Student: The target is UPF0235 protein KDA68_10360, from a Planctomycetaceae bacterium.

Target sequence: MSDLPPYLEAHPDGVLVTVQARAGGSRNAITETQGDALKMMVTQVPEKGKANKVLCEVLARGLGLRKSQVELISGETSPRKKFLIRGTTVDELALRLASN

Starting nanobody, numbered sequentially: QVQLVESGGGLVQAGGSLRLACIASGRTSRLGQNAWFRQAPGKEREFVAAITLFSGRTYYGESVKGRFTISRDNAKNTVYLQMNRLKPEDTAVYFCAAIDVIILDDPRPEDFRFWGQGTQVTVSS

Predicted structure:
């Protein structure tokens, strides 16, 4: 069995994804897929949770998922966050995030 | 350290087709996106097409939509640009570019770290 990204964990309702996020950046991007967290940047500045909503949208777009599949479940005020992604599996997401 | 080498350029009559290839070598496992840009004499570098490597999602500049197709052969570390129904306005040096992140906004030249030397495409009327 190939090694899976450590930031992906199985969950009864789908997959937990650990994200390290930066708000107020120059581009909306997934900046690193190898490491202990999926690294992301959004252009939305930090303000009353607005960056968290944009992160959900950017994560969904970056992974080819619907926005409704992505929910922030922890880390509302922290750059290190956990998202629940419904309707998928660890193996499916790992394949989408694999280099090559 | 990623090296990109373009090929497939040349002279073609209007209405014709060409297929460009961009072969990547070096540390290609970290690449997130490949793109094609083009530059006509006296003009700024213009976005043509991009592909996100892990998802296969493609993006096209407005002037080439419906005529150009970007694709990737993972086994060969090669990205292709199929150019159909070529027009004299498509005449330019075409550059392959790559970056190690996944840009979710419209691609711009300043977003890309790695560049090939370019291949000339000339479309005669």

Tutor: The structures and outcomes we discuss are computed by a model, so they are plausible but unverified by measurement.

Student: The first trial is L104E, in the binder's CDR3. Should I expect it to boost binding?

Tutor: The model cannot place the starting design reliably on the target, so Leu104 has no known partners. Expect a decline. With negatively charged glutamate the placement remains uncertain, and contacts offer no explanation.

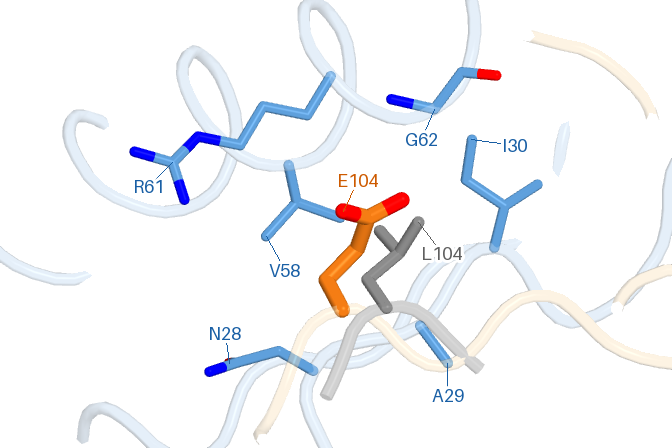
L104E near the target's Asn28, Ile30, Arg61 and Gly62, with the old side chain gray, the new one orange and target residues blue. Dashes in these pictures mark polar contacts in a single prediction; the description keeps to bonds found in a majority of the models.

Student: Does D111S, also in CDR3, make a better or a worse binder?

Tutor: Asp111's partners are likewise unknown. The prediction is a worse binder. Serine removes a negative charge, but with no dependable pose I cannot tie that to the target.

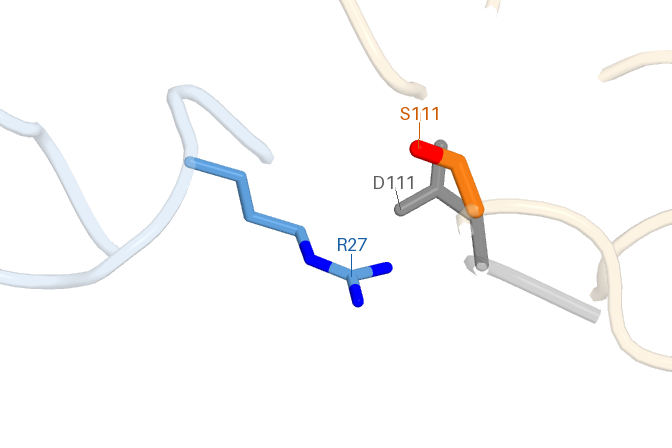
D111S with the target's Arg27.

Student: Sort L104H into one of three bins: stronger binder, weaker binder, or no change.

Tutor: This again replaces Leu104, whose contacts are unresolved. Weaker binder, the model says. Histidine brings a polar ring, and the binder still has no settled position.

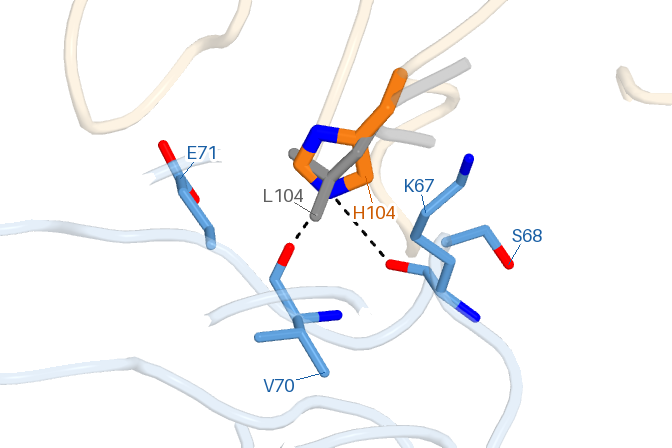
L104H with the target's Lys67, Ser68, Val70 and Glu71, the old binder laid onto the new pose.

Student: Does I102S improve affinity?

Tutor: Ile102 is another CDR3 residue without established contacts. Predicted affinity drops. Losing hydrophobic bulk may matter, though the variant has no trustworthy pose to confirm it.

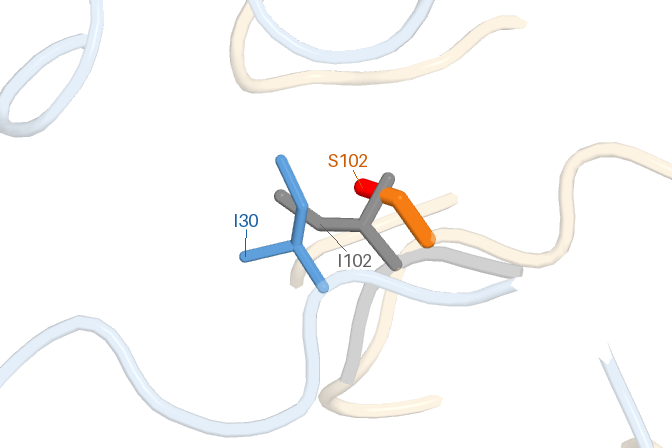
I102S with the target's Ile30.

Student: Imagine a version that differs from the starting design only by L104K. How would its affinity compare?

Tutor: We still cannot say what Leu104 touches. Expect lower affinity, again with uncertain placement. Acidic, basic and polar aromatic replacements all fare worse, which suggests this position prefers a hydrophobic side chain.

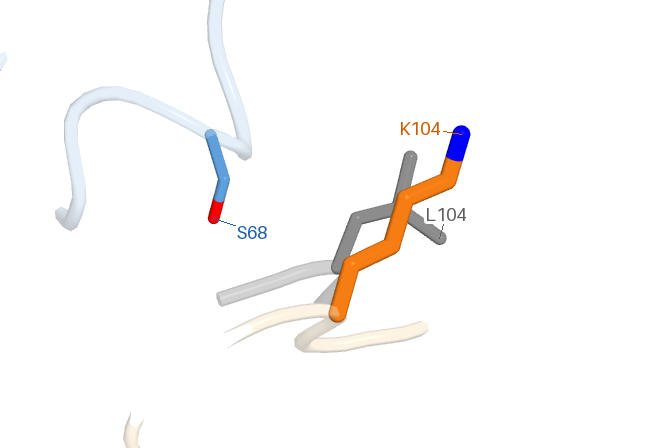
L104K with the target's Ser68, the old binder laid onto the new pose.

Student: Should I expect R108A to boost binding?

Tutor: Arg108, in CDR3, has no reliable contacts to go on. A decline is likely. Alanine removes both a long side chain and a positive charge, and the unresolved complex cannot tell us which matters.

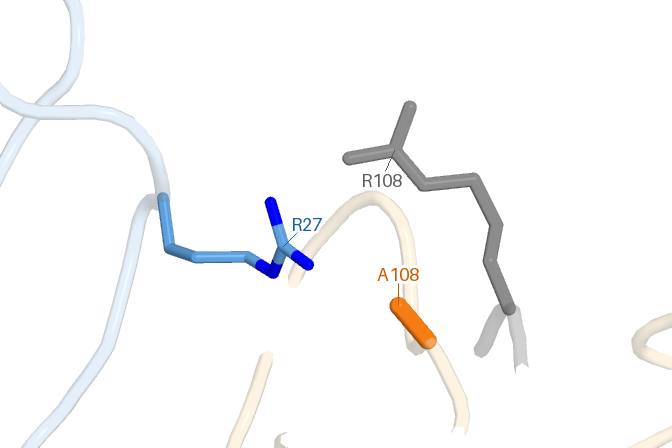
R108A with the target's Arg27.

Student: Does D105N make a better or a worse binder?

Tutor: What Asp105 in CDR3 touches is undetermined. The model gives a worse binder, still without a firm pose. Asparagine keeps nearly the same shape, so the missing charge is a reasonable suspect.

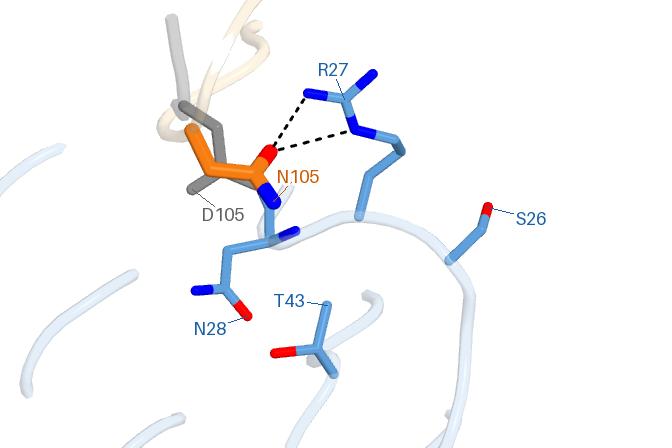
D105N with the target's Ser26, Arg27, Asn28 and Thr43.

Student: Which bin does D105Q go in: stronger, weaker or no change?

Tutor: It replaces the same unplaced aspartate. Weaker, by prediction. The pose stays doubtful, but a longer neutral amide also failing fits a need for negative charge.

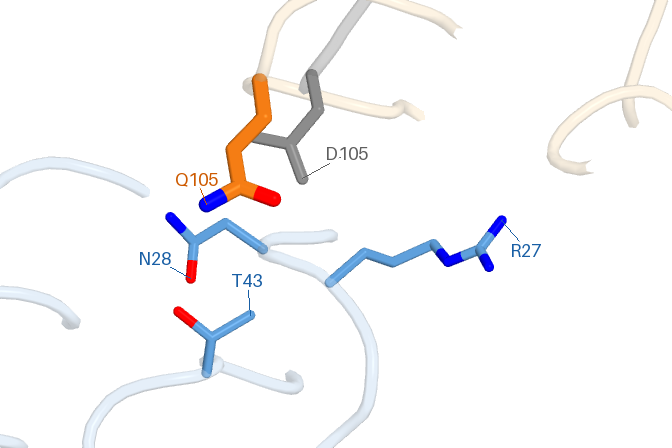
D105Q with the target's Arg27, Asn28 and Thr43.

Student: Does D111Q improve affinity?

Tutor: Asp111 still has no identifiable partner. Computed affinity drops, and no clear pose emerges. Serine and glutamine differ in size but are both neutral, hinting that this charge is useful too.

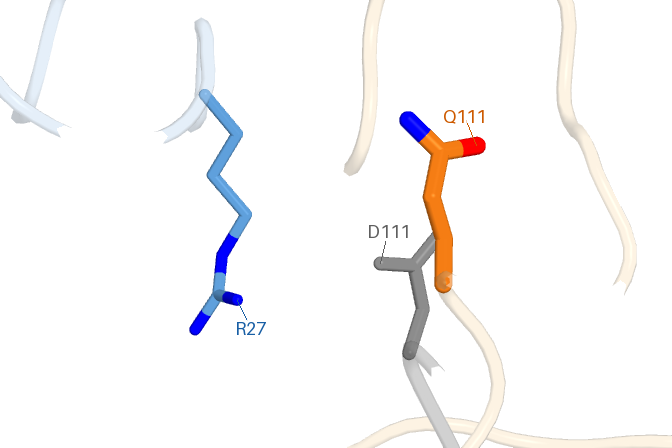
D111Q with the target's Arg27.

Student: Imagine a version that differs only by N34D, in CDR1. How would its affinity compare?

Tutor: Asn34's contacts are unknown, like the others. Predicted affinity is higher, so this becomes the best design so far. The model now places the binder with confidence, yet Asp34 makes no consistent contact with the target. The effect may be indirect, through loop shape or overall charge, but the contacts do not explain it.

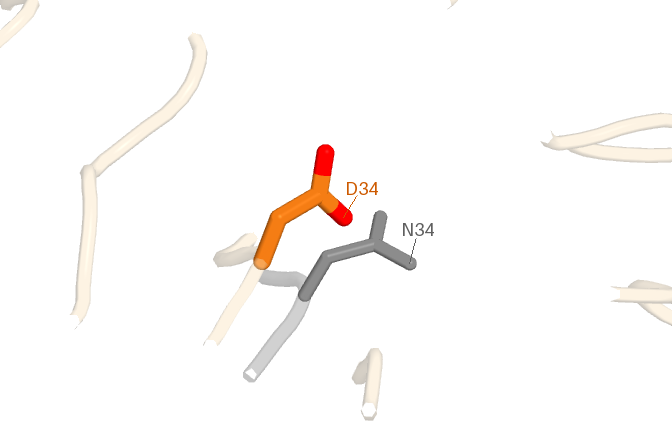
N34D, with no target residue close enough to be drawn.

Student: With Asp34 carried forward, should I expect D105T to boost binding?

Tutor: In this design, the binder's Asp105 lies against the target's Arg27 and forms a salt bridge with it. It also hydrogen-bonds to the side chain and backbone of the target's Asn28.

Expect a decline. With threonine, the binder loses its reliable pose. A carboxylate can pair with arginine while accepting several hydrogen bonds, which probably explains why threonine, asparagine and glutamine all fall short.

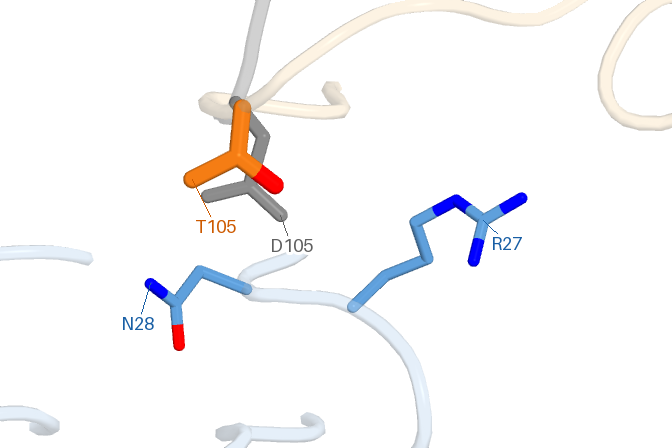
D105T with the target's Arg27 and Asn28.

Student: Does R30M, in CDR1, make a better or a worse binder?

Tutor: The binder's Arg30 rests against the target's Glu32 and Leu97, engaging Glu32 through a salt bridge and a hydrogen bond from its own backbone.

A worse binder is predicted, and the placement becomes uncertain again. Methionine is long enough for packing but has no polar tip to donate hydrogen bonds, which may be what this site needs.

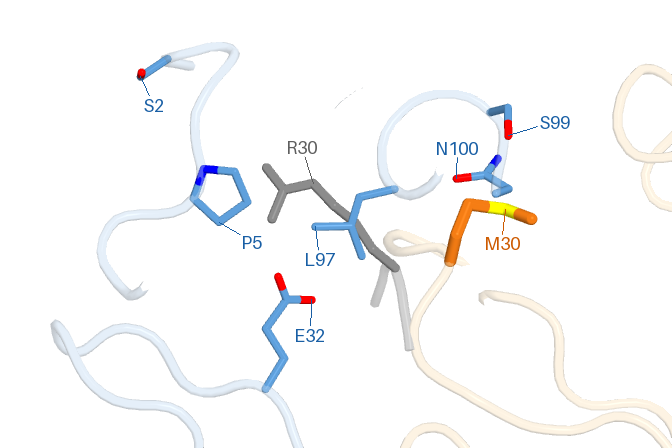
R30M with target residues including Glu32, Leu97, Ser99 and Asn100, the variant laid onto the earlier design's pose.

Student: Sort F54V, in CDR2: stronger binder, weaker binder, or no change?

Tutor: The binder's Phe54 sits against the target's Leu63, Leu93, Arg96 and Leu97, a largely hydrophobic patch.

The prediction is a much stronger binder, and Val54 joins Asp34 in the best design so far. Valine gives up Leu93 but keeps the other three, and its backbone hydrogen-bonds to Arg96.

CDR1 changes its contacts too. The backbone of the binder's Arg27 now bonds to the target's Ser99. The binder's Arg30 loses its backbone bond to Glu32, but pairs backbone to backbone with the target's Leu97 and reaches the backbone of Ala98 with its side chain. The smaller valine probably lets the binder settle against the target's C-terminal end while still covering the patch.

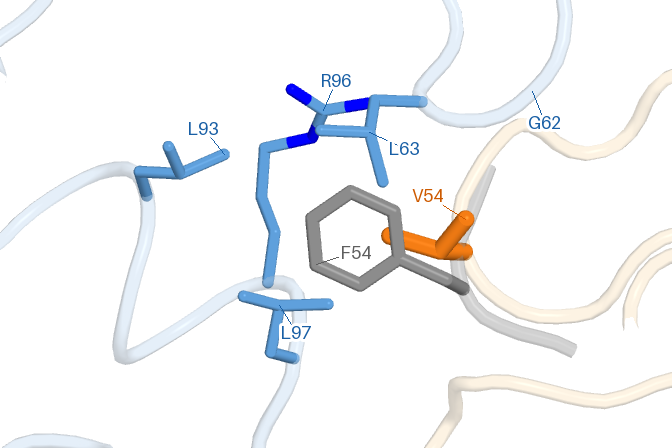
F54V with the target's Gly62, Leu63, Leu93, Arg96 and Leu97.

Student: On that design, does R30N improve affinity?

Tutor: The binder's Arg30 now packs against the target's Leu97 and shares a backbone bond with it. Its side chain hydrogen-bonds to the target's Asn100 and the backbone of Ala98.

Predicted affinity is about steady, so Arg30 stays. Asparagine preserves the Leu97 and Ala98 contacts and trades Asn100 for the backbone of the target's Arg96. In this pose, hydrogen bonding seems to matter more than positive charge. That fits methionine's poor showing, although methionine was tried before Val54.

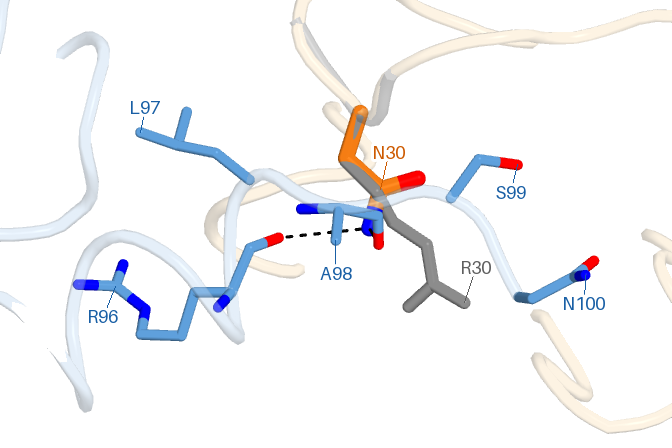
R30N with the target's Arg96, Leu97, Ala98, Ser99 and Asn100.

Student: Imagine a version that differs from the best design so far only by V101T, in CDR3. How would its affinity compare?

Tutor: The binder's Val101 leans on Thr31, in a strand of the target.

Expect higher affinity, so Thr101 is carried forward. It hydrogen-bonds to Thr31, while the backbone of the binder's Asp100 loses its bond to that residue. Threonine has valine's shape with a hydroxyl in place of a methyl, which likely suits this polar neighbor better.

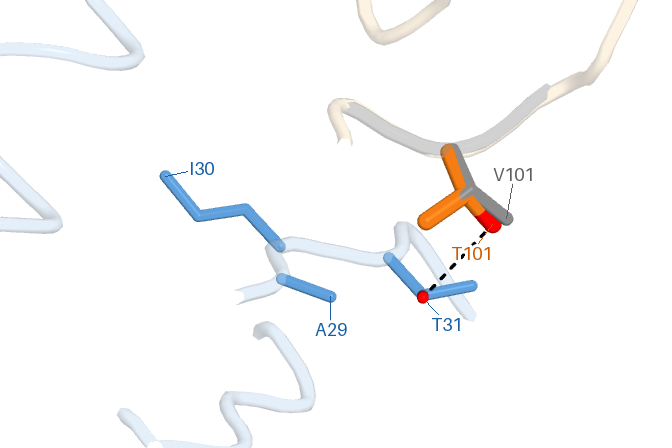
V101T with the target's Ala29, Ile30 and Thr31.

Student: Should I expect R27L, in the binder's CDR1, to boost binding?

Tutor: The binder's Arg27 touches the target through a hydrogen bond from its backbone to Ser99.

A decline is likely. Leu27 holds no lasting contact, and the binder's Arg30 loses its bond to the target's Asn100. Leucine has the same backbone, so the cause is presumably indirect, perhaps a shift in the loop.

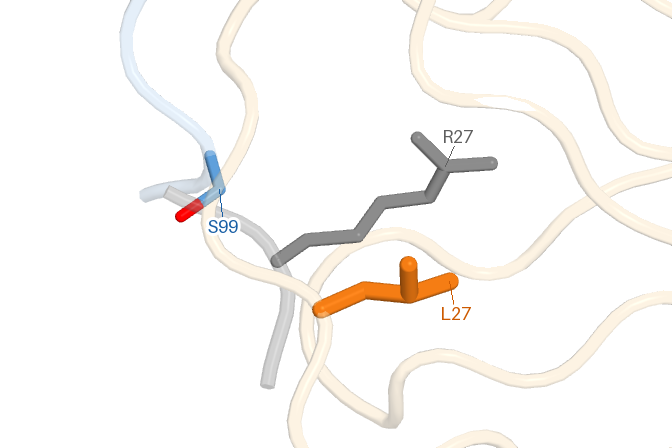
R27L with the target's Ser99.

Student: Which design is best overall?

Tutor: The one carrying N34D, F54V and V101T. It is predicted to bind far better than the starting design, with a confidently modelled interface.

Final sequence: QVQLVESGGGLVQAGGSLRLACIASGRTSRLGQDAWFRQAPGKEREFVAAITLVSGRTYYGESVKGRFTISRDNAKNTVYLQMNRLKPEDTAVYFCAAIDTIILDDPRPEDFRFWGQGTQVTVSS

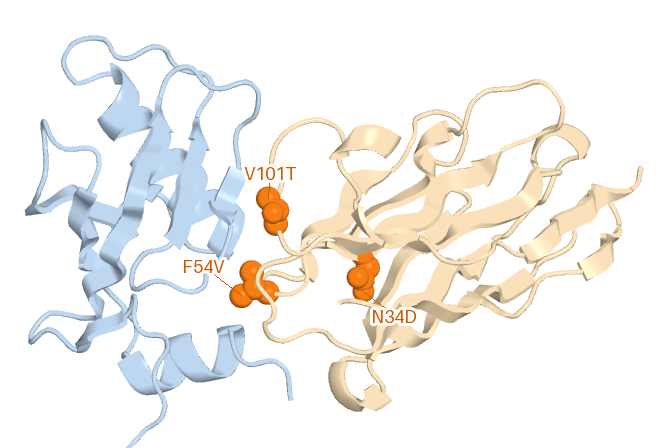
The whole final complex, with the target pale blue, the binder pale orange and the side chains that differ from the start as orange spheres.

Student: What does this target want from a binder?

Tutor: The predictions favor acidic side chains around the target's Arg27, where the binder's Asp105 and Asp111 both form salt bridges. The binder's Ile102 and Leu104 pair backbone to backbone with the target's Ile30 and Asn28, respectively, and both pack against its Gly62. Beside them, a small hydroxyl side chain at binder position 101 suits the target's Thr31.

At binder position 54, compact valine is favored over phenylalanine against the target's Leu63, Arg96 and Leu97. In CDR1, Ser29 and Leu31 meet the target's Glu32, while position 30 appears to need a hydrogen-bond donor, arginine or asparagine, for the target's C-terminal end. The binder's Arg27 and Asp34 are both favored, for reasons the contacts leave unclear.

The predictions argue against neutralizing binder positions 105 and 111, making 102 or 104 polar, and putting hydrophobic residues at 27 or 30, though the trials at 102, 104 and 111 lack a reliable pose. The binder's Arg57 and Arg108 sit near like charges, the target's Arg61 and Arg27. Removing such a charge is no sure gain: Arg57 is untested, and R108A is predicted to weaken the starting design.